On the target, UPF0310 protein BN000_01237 from Bacillales, an arginine stands out at the end of a helix, with a second arginine right behind it. A binder that settles here has to answer that positive charge, and the lysines and histidine nearby, while also covering some greasy and polar surface. The binder is a small helical protein of 94 residues. Every structure and every binding outcome described here is computed; none has been measured in a lab.

Target sequence: MNKRYWIGIVSEEHVRLGEKGGFAQLCHGKCAPLKKMKEGDGLIYYSTKTKYPDGYPLQSFTAIGTVKTGDVYRYEMSPEFIPYRIDIEYQPCQNVKYSSIKPMLKFPKEYDNIGLVFRRGQFEIKQEDFITIATAMGVTFHGMGIQI

Starting binder sequence: SLEEKTVAFFQKNFDVDQANTVKDAFEETLAEGEDAFFDKLKKILLEYVDYLKENEDDEDEEIKEDRESLAAAIKFLKDNGLDDILDAVLERLQ

Computed backbone of the complex, before any changes:
């Protein structure tokens, strides 16, 4: 079974809420991005800013985990906002600035406009890039179920 | 230089990931001359136009910000005589 690996773009504040709650919420709570992800897939968060919309630049990978069951469900945050979520098993990690590991990554070289890729809210990466980022974040592969 | 002015413009008027993309293009083309930088800038902006057209019905605040950034870029291109890029951008928007 081929696992897929994803980058989600979420402010650090919202990353920490999802990390505490054991869930992911992407692209302002849309369903379609989450439905692409399946049980056992890897997810790394990239945070352009510490807080949206008024925070400070961060430009760092801020969380990492795996998709638990892959079930996408609605969660009522308020009567006016009932976003979709998916459950994630997060790993202890440290933030890593994108600029510090960019030279070791393949995906930035695959696009003429990498900044736009980050703007899309979610995109897929290859396992080798996932491993590179996970390693830089201090994650052990036993915790991620990844064979090297 | 016009390249440096352009990088500064993007740092002020675009999200940080987009601004870094332009800064990286400038640094990567330093040895290749100004034509190489502006060739890359043209590709960057045309992809940005395509992105906005794909999302023209999207009301997310980020998309609204991005539309404002493109409008500012069009003015910048006009004010600084970057006519080849300006013409390509306006044609792609049609």
């Amino acid at each position: 079974m081929n696992k897929r690996y994803w980058i989600g773009i979420v402010s650090e504040e919202h990353v920490r809420l999802g990390e505490k709650g054991g869930f992911a919420q992407l692209c302002h709570g849309k369903c379609a991005p989450l439905k692409k992800m399946k049980e056992g897939d890897g997810l790394i968060y990239y945070s352009t800013k510490t807080k949206y919309p008024d925070g400070y630049p961060l430009q760092s990978f801020t969380a990492i985990g795996t998709v638990k069951t892959g079930d996408v469900y609605r969660y009522e945050m308020s009567p006016e906002f009932i976003p979709y979520r998916i459950d994630i098993e997060y790993q202890p990690c440290q933030n890593v600035k994108y600029s510090s590991i960019k030279p070791m990554l393949k995906f930035p070289k695959e696009y003429d406009n990498i900044g736009l890729v980050f703007r899309r809210g979610q995109f897929e990466i290859k396992q080798e890039d996932f491993i590179t980022i996970a390693t830089a974040m201090g994650v052990t592969f036993h915790g991620m179920g990844i064979q090297i | 230089s016009l390249e440096e002015k352009t990088v500064a413009f993007f740092q002020k008027n675009f999200d940080v990931d987009q601004a870094n993309t332009v800064k990286d293009a400038f640094e990567e083309t330093l040895a290749e001359g100004e034509d190489a930088f502006f060739d890359k800038l043209k590709k960057i902006l045309l992809e940005y136009v395509d992105y906005l057209k794909e999302n023209e019905d999207d009301e997310d605040e980020e998309i609204k910000e991005d539309r404002e950034s493109l409008a500012a870029a069009i003015k910048f291109l006009k004010d600084n005589g970057l006519d080849d890029i300006l013409d390509a951008v306006l044609e792609r928007l049609q």

The standout arginine is the target's R119, and its neighbor is R120. In the starting model, the binder's D15, E65 and D66 all form salt bridges with R119. Elsewhere, the binder's D24 pairs with the target's K102, its D17 H-bonds to the target's Y46 and T48, and its Y48 and Y51 pack against the target's L116. Each step below tries a swap on the best design so far.

Step 1: V16P

Problem: The binder's V16 sits in the first turn of helix 2 and packs on the target's Q59. Can proline, which is rigid and lacks a backbone NH, do better here?

Solution: Yes, the modelled interaction gets much stronger, and V16P is carried forward. V16 touches only Q59, whereas P16 packs on the target's T48, K49, P57 and Q59, and its backbone H-bonds to Q59. The neighboring D17 also picks up an H-bond to Q59. Proline is well tolerated at the start of a helix, so a likely reason is that it offers a firm nonpolar surface here without disturbing the fold.

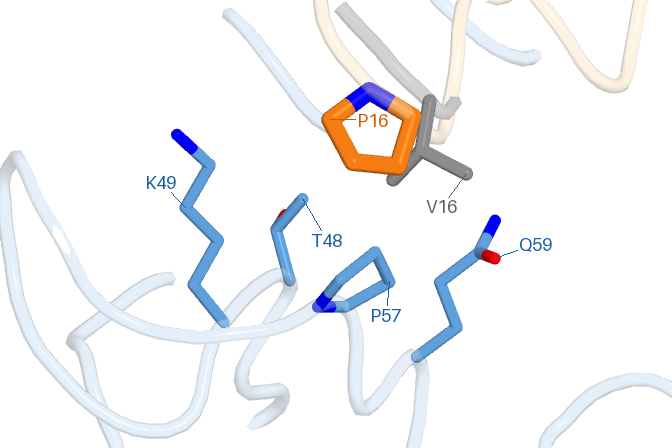
Close-up of V16P, with the old side chain in gray, the new one in orange and the target's T48, K49, P57 and Q59 in blue. Only one of the repeated predictions is pictured each time, with dashes for its possible hydrogen bonds; only those that persist from model to model count as bonds in the text.

Step 2: E62R with E65M

Problem: Two acids on the binder's helix 4 face the target's R119. What happens if E62 becomes arginine and E65 becomes methionine?

Solution: The modelled interaction stays about as strong as before, so neither swap is kept. E62 H-bonds to the target's H28 and packs on Y52 and R119, while E65 forms a salt bridge with R119. Afterwards, R62 packs on R119 and its side chain H-bonds to that residue's backbone, but two positive charges now sit close together. M65 has no lasting contact with the target. On charge alone a loss would be expected, and the contacts don't explain why none is predicted.

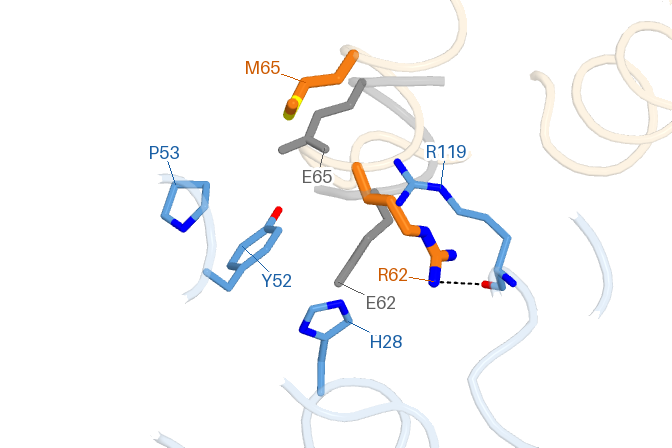
Close-up of E62R and E65M, with the target's H28, Y52, P53 and R119.

Step 3: R67K

Problem: The binder's R67, also on helix 4, does not touch the target. Does trading it for lysine, another positive residue, matter?

Solution: Hardly at all: the modelled interaction is essentially unchanged, and the best design so far keeps R67. Neither side chain makes a steady contact with the target. Charge is conserved too, so a flat result is what one would expect.

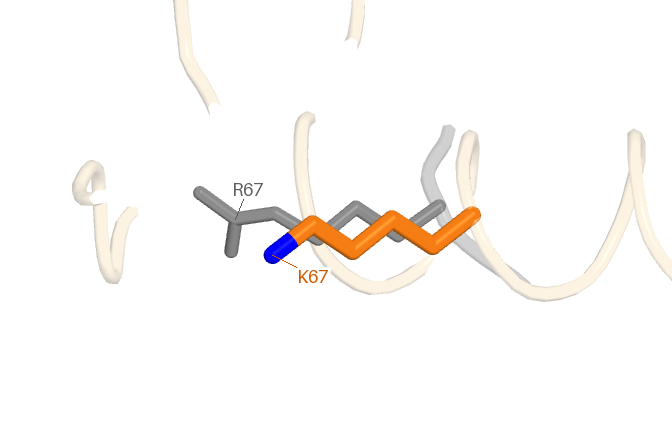
Close-up of R67K, where no target residue is close enough to be drawn.

Step 4: Q18M with E68K

Problem: The binder's Q18, on helix 2, H-bonds to the target's N113, near the greasy L116. E68, on helix 4, touches nothing on the target. Would methionine at 18 and lysine at 68 serve better?

Solution: The modelled interaction gets stronger, and both swaps join the best design so far. M18 gives up the H-bond to N113 and packs on the target's G115 and L116 instead. Nearby, the binder's I44 now packs on N113, the E47 side chain H-bonds to N113, and Y51 packs on R120. K68 still makes no steady contact. The gain plausibly comes from a nonpolar side chain meeting nonpolar L116, but the swaps are tested together, so the credit stays shared.

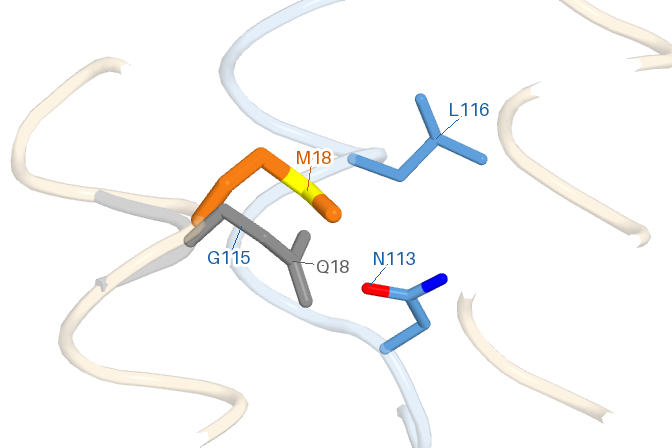
Close-up of Q18M, with the target's N113, G115 and L116.

Step 5: D17Q with E65Y

Problem: The binder's D17, on helix 2, H-bonds to the target's Y46, T48 and Q59 and packs on Y46, T48 and F118. On helix 4, E65 now pairs with the target's K49 and packs on Y52. Can glutamine replace the first and tyrosine the second?

Solution: Not according to the model, where the interaction gets much weaker; both swaps are dropped. Q17 keeps only the H-bond to Y46 and packs on the target's Y98 and F118. Y65 just grazes Y52 and R119. P16 loses its backbone H-bond to Q59 as well. Losing two negative charges and several polar contacts probably hurts, though this pair cannot show which swap costs more.

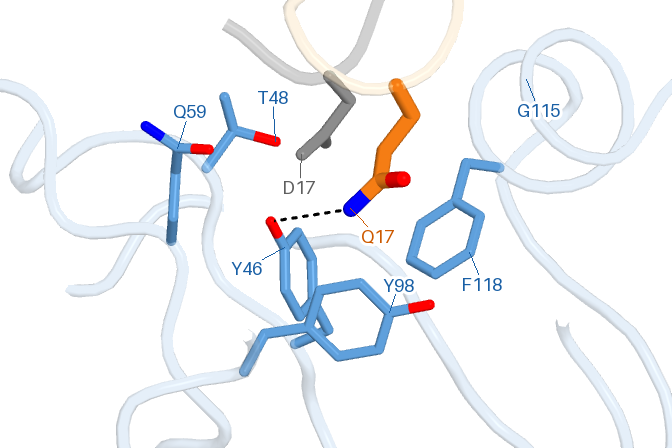
Close-up of D17Q, with the target's Y46, T48, Q59, Y98, G115 and F118.

Step 6: E47R

Problem: The binder's E47, on helix 3, H-bonds to the target's N113, but the acidic D112 is next door. Would a positive arginine be a better match?

Solution: It looks sensible, yet the modelled interaction gets much weaker, and E47 stays. R47 does form a salt bridge with D112 and packs on D112 and N113. In exchange, the H-bond to N113 disappears, and so does the packing of the binder's M18 on G115 and L116. The new salt bridge apparently does not repay those losses.

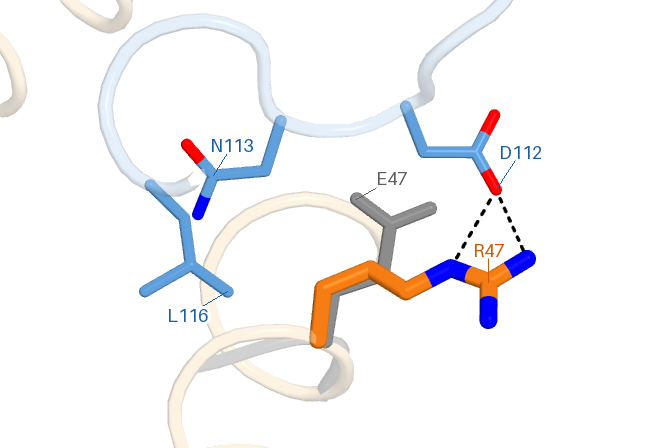
Close-up of E47R, with the old binder laid onto the new pose and the target's D112, N113 and L116 shown.

Step 7: D66E

Problem: On helix 4, the binder's D66 packs on the target's R119 and forms a salt bridge with it. Does glutamate, with the same charge on a longer side chain, work equally well?

Solution: The modelled interaction gets weaker, so D66 remains. E66 keeps the salt bridge but loses the packing. Meanwhile the binder's D17 and E62 gain salt bridges with R119, and M18 packs on it. Those additions look favorable, so the contacts alone don't account for the drop; the shorter acid may simply fit better.

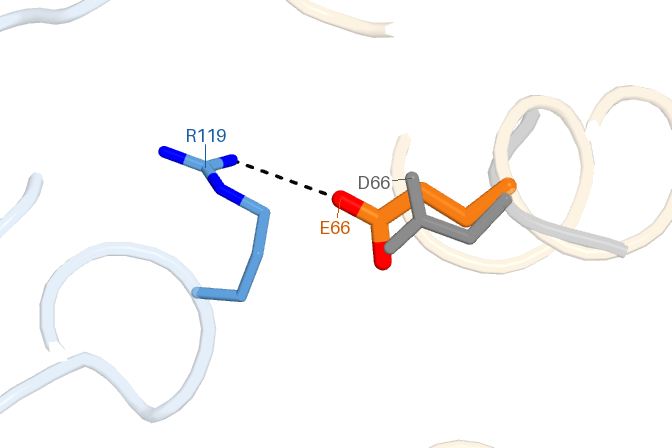
Close-up of D66E, with the target's R119.

Step 8: Y48H

Problem: The binder's Y48, on helix 3, only skims the target's L116. Is histidine, a smaller and more polar ring, an adequate substitute?

Solution: The answer is a weaker modelled interaction, and the swap is not kept. H48 skims L116 just as lightly. Around it, E47 loses its H-bond to N113 and sits close to the like-charged D112, while D60 trades an H-bond to the target's H28 for a salt bridge with K30. A more polar ring may suit greasy L116 less well, but with so little contact either way, that is a tentative reading.

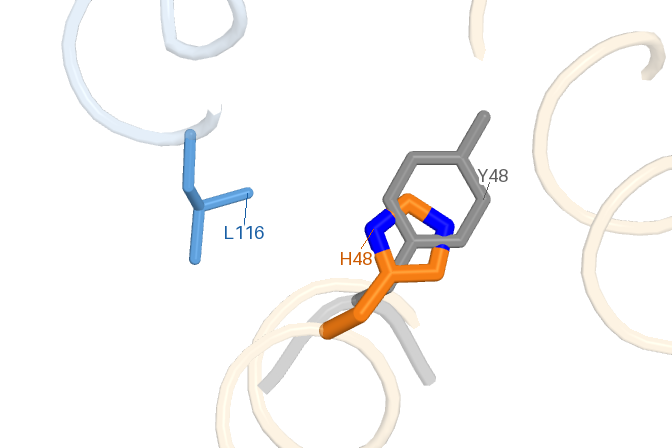
Close-up of Y48H, with the target's L116.

Step 9: D58Q

Problem: The binder's D58 lies in the loop before helix 4, at the edge of the target's H28 and K30. Does its negative charge matter, or will neutral glutamine do?

Solution: With glutamine the modelled interaction gets weaker, and the best design so far keeps D58. Q58 lightly touches K30 and no longer reaches H28. The binder's N55 also loses its H-bond to K30, and P16 its backbone H-bond to Q59. Removing a negative charge beside a lysine is a reasonable explanation.

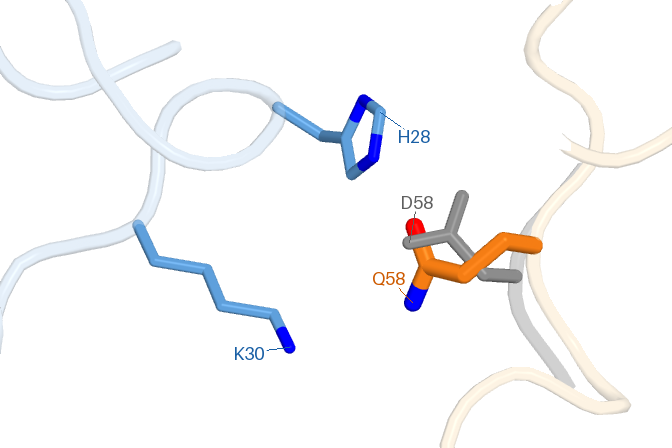
Close-up of D58Q, with the target's H28 and K30.

Step 10: D24A

Problem: On helix 2, the binder's D24 forms a salt bridge with the target's K102. How much is lost if alanine cuts the side chain back?

Solution: Enough to notice: the modelled interaction gets weaker, and D24 is retained. A24 has no steady contact with the target, and no other contact changes. The missing salt bridge is the likely cause, since alanine has no charge to offer K102.

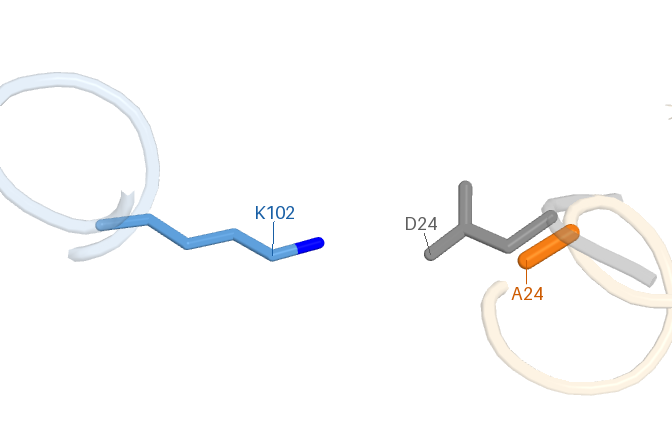
Close-up of D24A, with the target's K102.

Step 11: T21Y with D24Y

Problem: One helical turn before D24, the binder's T21 packs on the target's N113, and its side chain H-bonds to the backbone of G115. Could two large aromatic residues cover more surface here?

Solution: Tyrosine at both positions makes the modelled interaction much weaker, so neither is adopted. Y21 packs on the target's N113 and I114, and its side chain H-bonds to the backbone of D112 rather than G115. Y24 only brushes K102, without the salt bridge. The binder's I44 and Y51 also lose their packing on N113 and R120. Losing the charge at 24 probably contributes, as D24A suggests, but the share due to T21Y remains unknown.

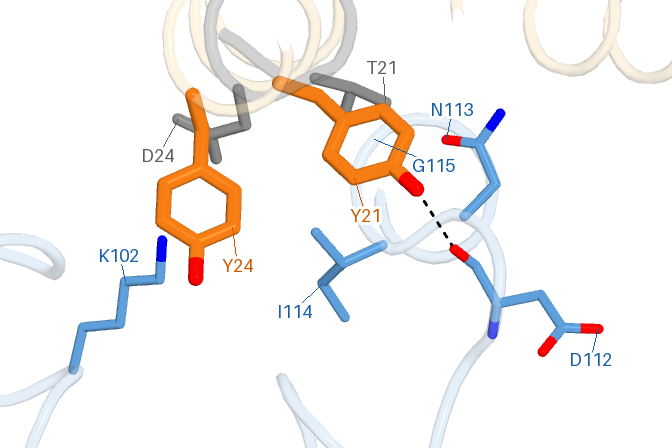
Close-up of T21Y and D24Y, with the target's K102, D112, N113, I114 and G115.

Step 12: L30I

Problem: Further along helix 2, the binder's L30 makes no steady contact with the target. Does changing it to isoleucine, the same size but a different shape, have any effect?

Solution: None to speak of; the modelled interaction holds level, and L30 stays in place. Isoleucine makes no steady contact either. With two nonpolar residues of equal size away from the interface, little change is unsurprising.

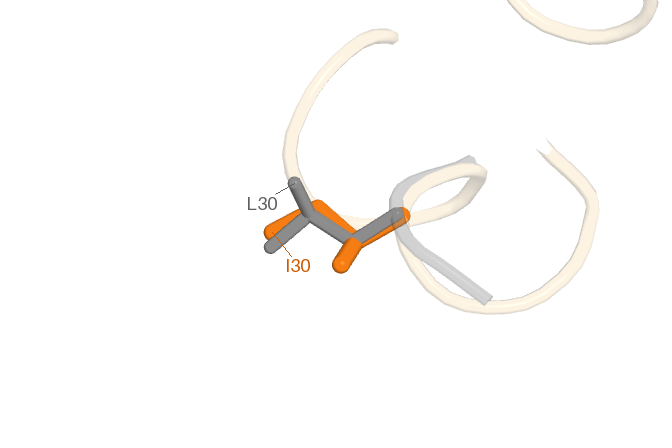
Close-up of L30I, where no target residue is close enough to be drawn.

Step 13: E47Y

Problem: Arginine has been tried at the binder's position 47. Can tyrosine use the nearby L116 instead?

Solution: It reaches L116, but the modelled interaction gets much weaker and E47 is kept again. Y47 packs on L116 and gives up the H-bond to the target's N113. The binder's E65 also stops packing on Y52. Arginine and tyrosine both form new contacts and both lose that H-bond, which hints that it is worth more than what replaces it.

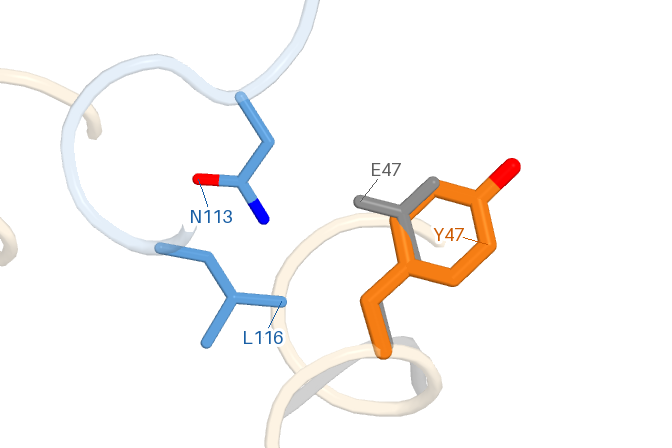
Close-up of E47Y, with the target's N113 and L116.

Step 14: D17E

Problem: Glutamine at 17 removed the charge, but came with a second swap. Does glutamate, tested alone and still negative, preserve what D17 does?

Solution: It does not: the modelled interaction gets much weaker, and D17 stays. E17 still H-bonds to the target's Y46 and T48, but not to Q59, and its packing on T48 is gone. P16 loses its packing on P57 and its backbone H-bond to Q59. Charge is therefore not enough here; the extra length seems to fit poorly in this spot.

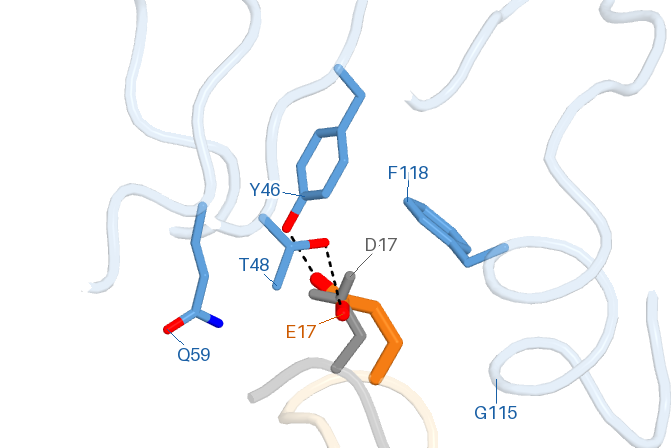
Close-up of D17E, with the target's Y46, T48, Q59, G115 and F118.

Step 15: N20D

Problem: The binder's N20, on helix 2, barely meets the target's Q59. Would aspartate, nearly the same size but negatively charged, make more of it?

Solution: It does, and the modelled interaction gets stronger; N20D is carried forward. D20 H-bonds to Q59, while P16 gives up its own backbone H-bond to that residue. A charged partner for the polar Q59 side chain may make the better H-bond, which would fit the gain.

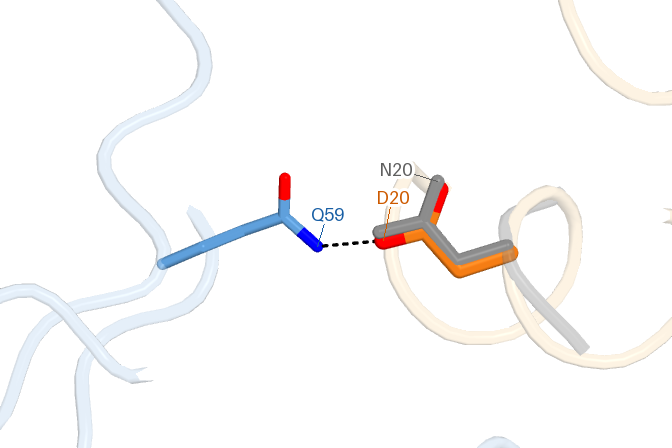
Close-up of N20D, with the target's Q59.

Step 16: D15K

Problem: In the loop just before helix 2, the binder's D15 packs on the target's R119 and forms a salt bridge with it. What if that charge is reversed with lysine?

Solution: The modelled interaction gets much weaker, and D15 is kept. The model no longer settles on a reliable way for the two proteins to dock, so no contacts of K15 can be read. Placing a positive charge where an acid met R119 would be expected to cause repulsion, which fits the result.

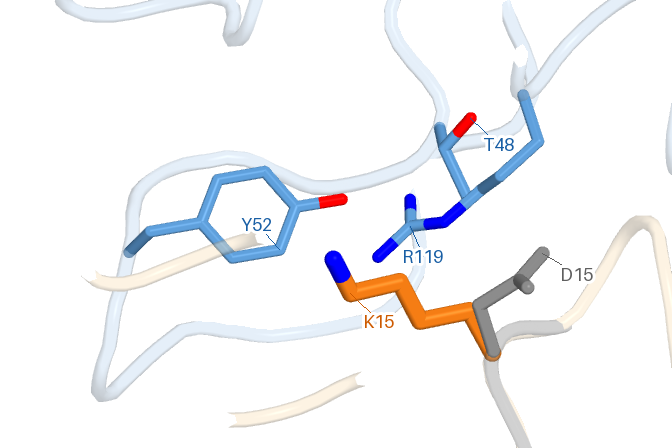
Close-up of D15K, with the variant laid onto the earlier design's pose and the target's T48, Y52 and R119 shown.

What the target wants

The best design overall is the one from step 15, carrying V16P, Q18M, E68K and N20D. Its modelled interaction is much stronger than that of the starting binder.

Final binder sequence: SLEEKTVAFFQKNFDPDMADTVKDAFEETLAEGEDAFFDKLKKILLEYVDYLKENEDDEDEEIKEDRKSLAAAIKFLKDNGLDDILDAVLERLQ

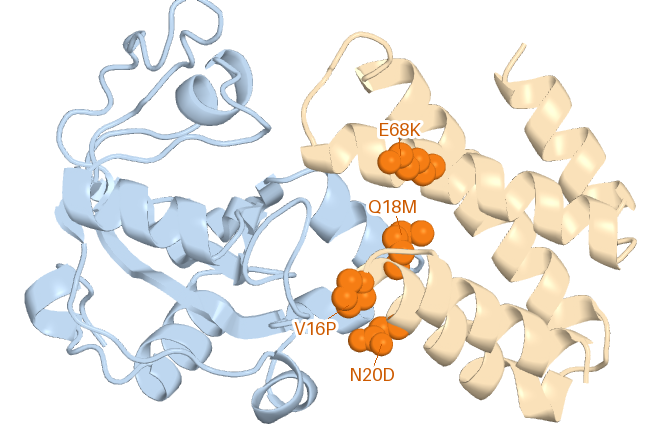
The whole final complex, with the target in pale blue, the binder in pale orange and the side chains that differ from the start as orange spheres.

The predictions favor a binder that brings negative charge to this target's positive patches. D15 and D66 both pair with the target's R119: reversing the charge at 15 is very costly, and even lengthening the acid at 66 does harm. D24 suits K102, and D58 suits the edge near H28 and K30. Helix 4 is less strict, since E62R with E65M changes little.

The start of helix 2 needs a close fit. Proline is favored at 16, against T48, P57 and Q59. Position 17 wants aspartate specifically, as glutamate fails alone and glutamine fails alongside E65Y. Aspartate at 20 adds an H-bond to Q59.

Around N113 and L116, the roles divide. Position 47 wants glutamate for its H-bond to N113, and neither arginine nor tyrosine makes up for losing it. Methionine at 18 looks well suited to L116, though it arrived together with E68K. Tyrosine at 48 is preferred over histidine.

The things to avoid are positive charge facing R119 at position 15, longer side chains where a short acid already fits, and bulky aromatics in place of working polar contacts. A new contact is no guarantee of a gain: several losing swaps form one, but give up something the model appears to value more.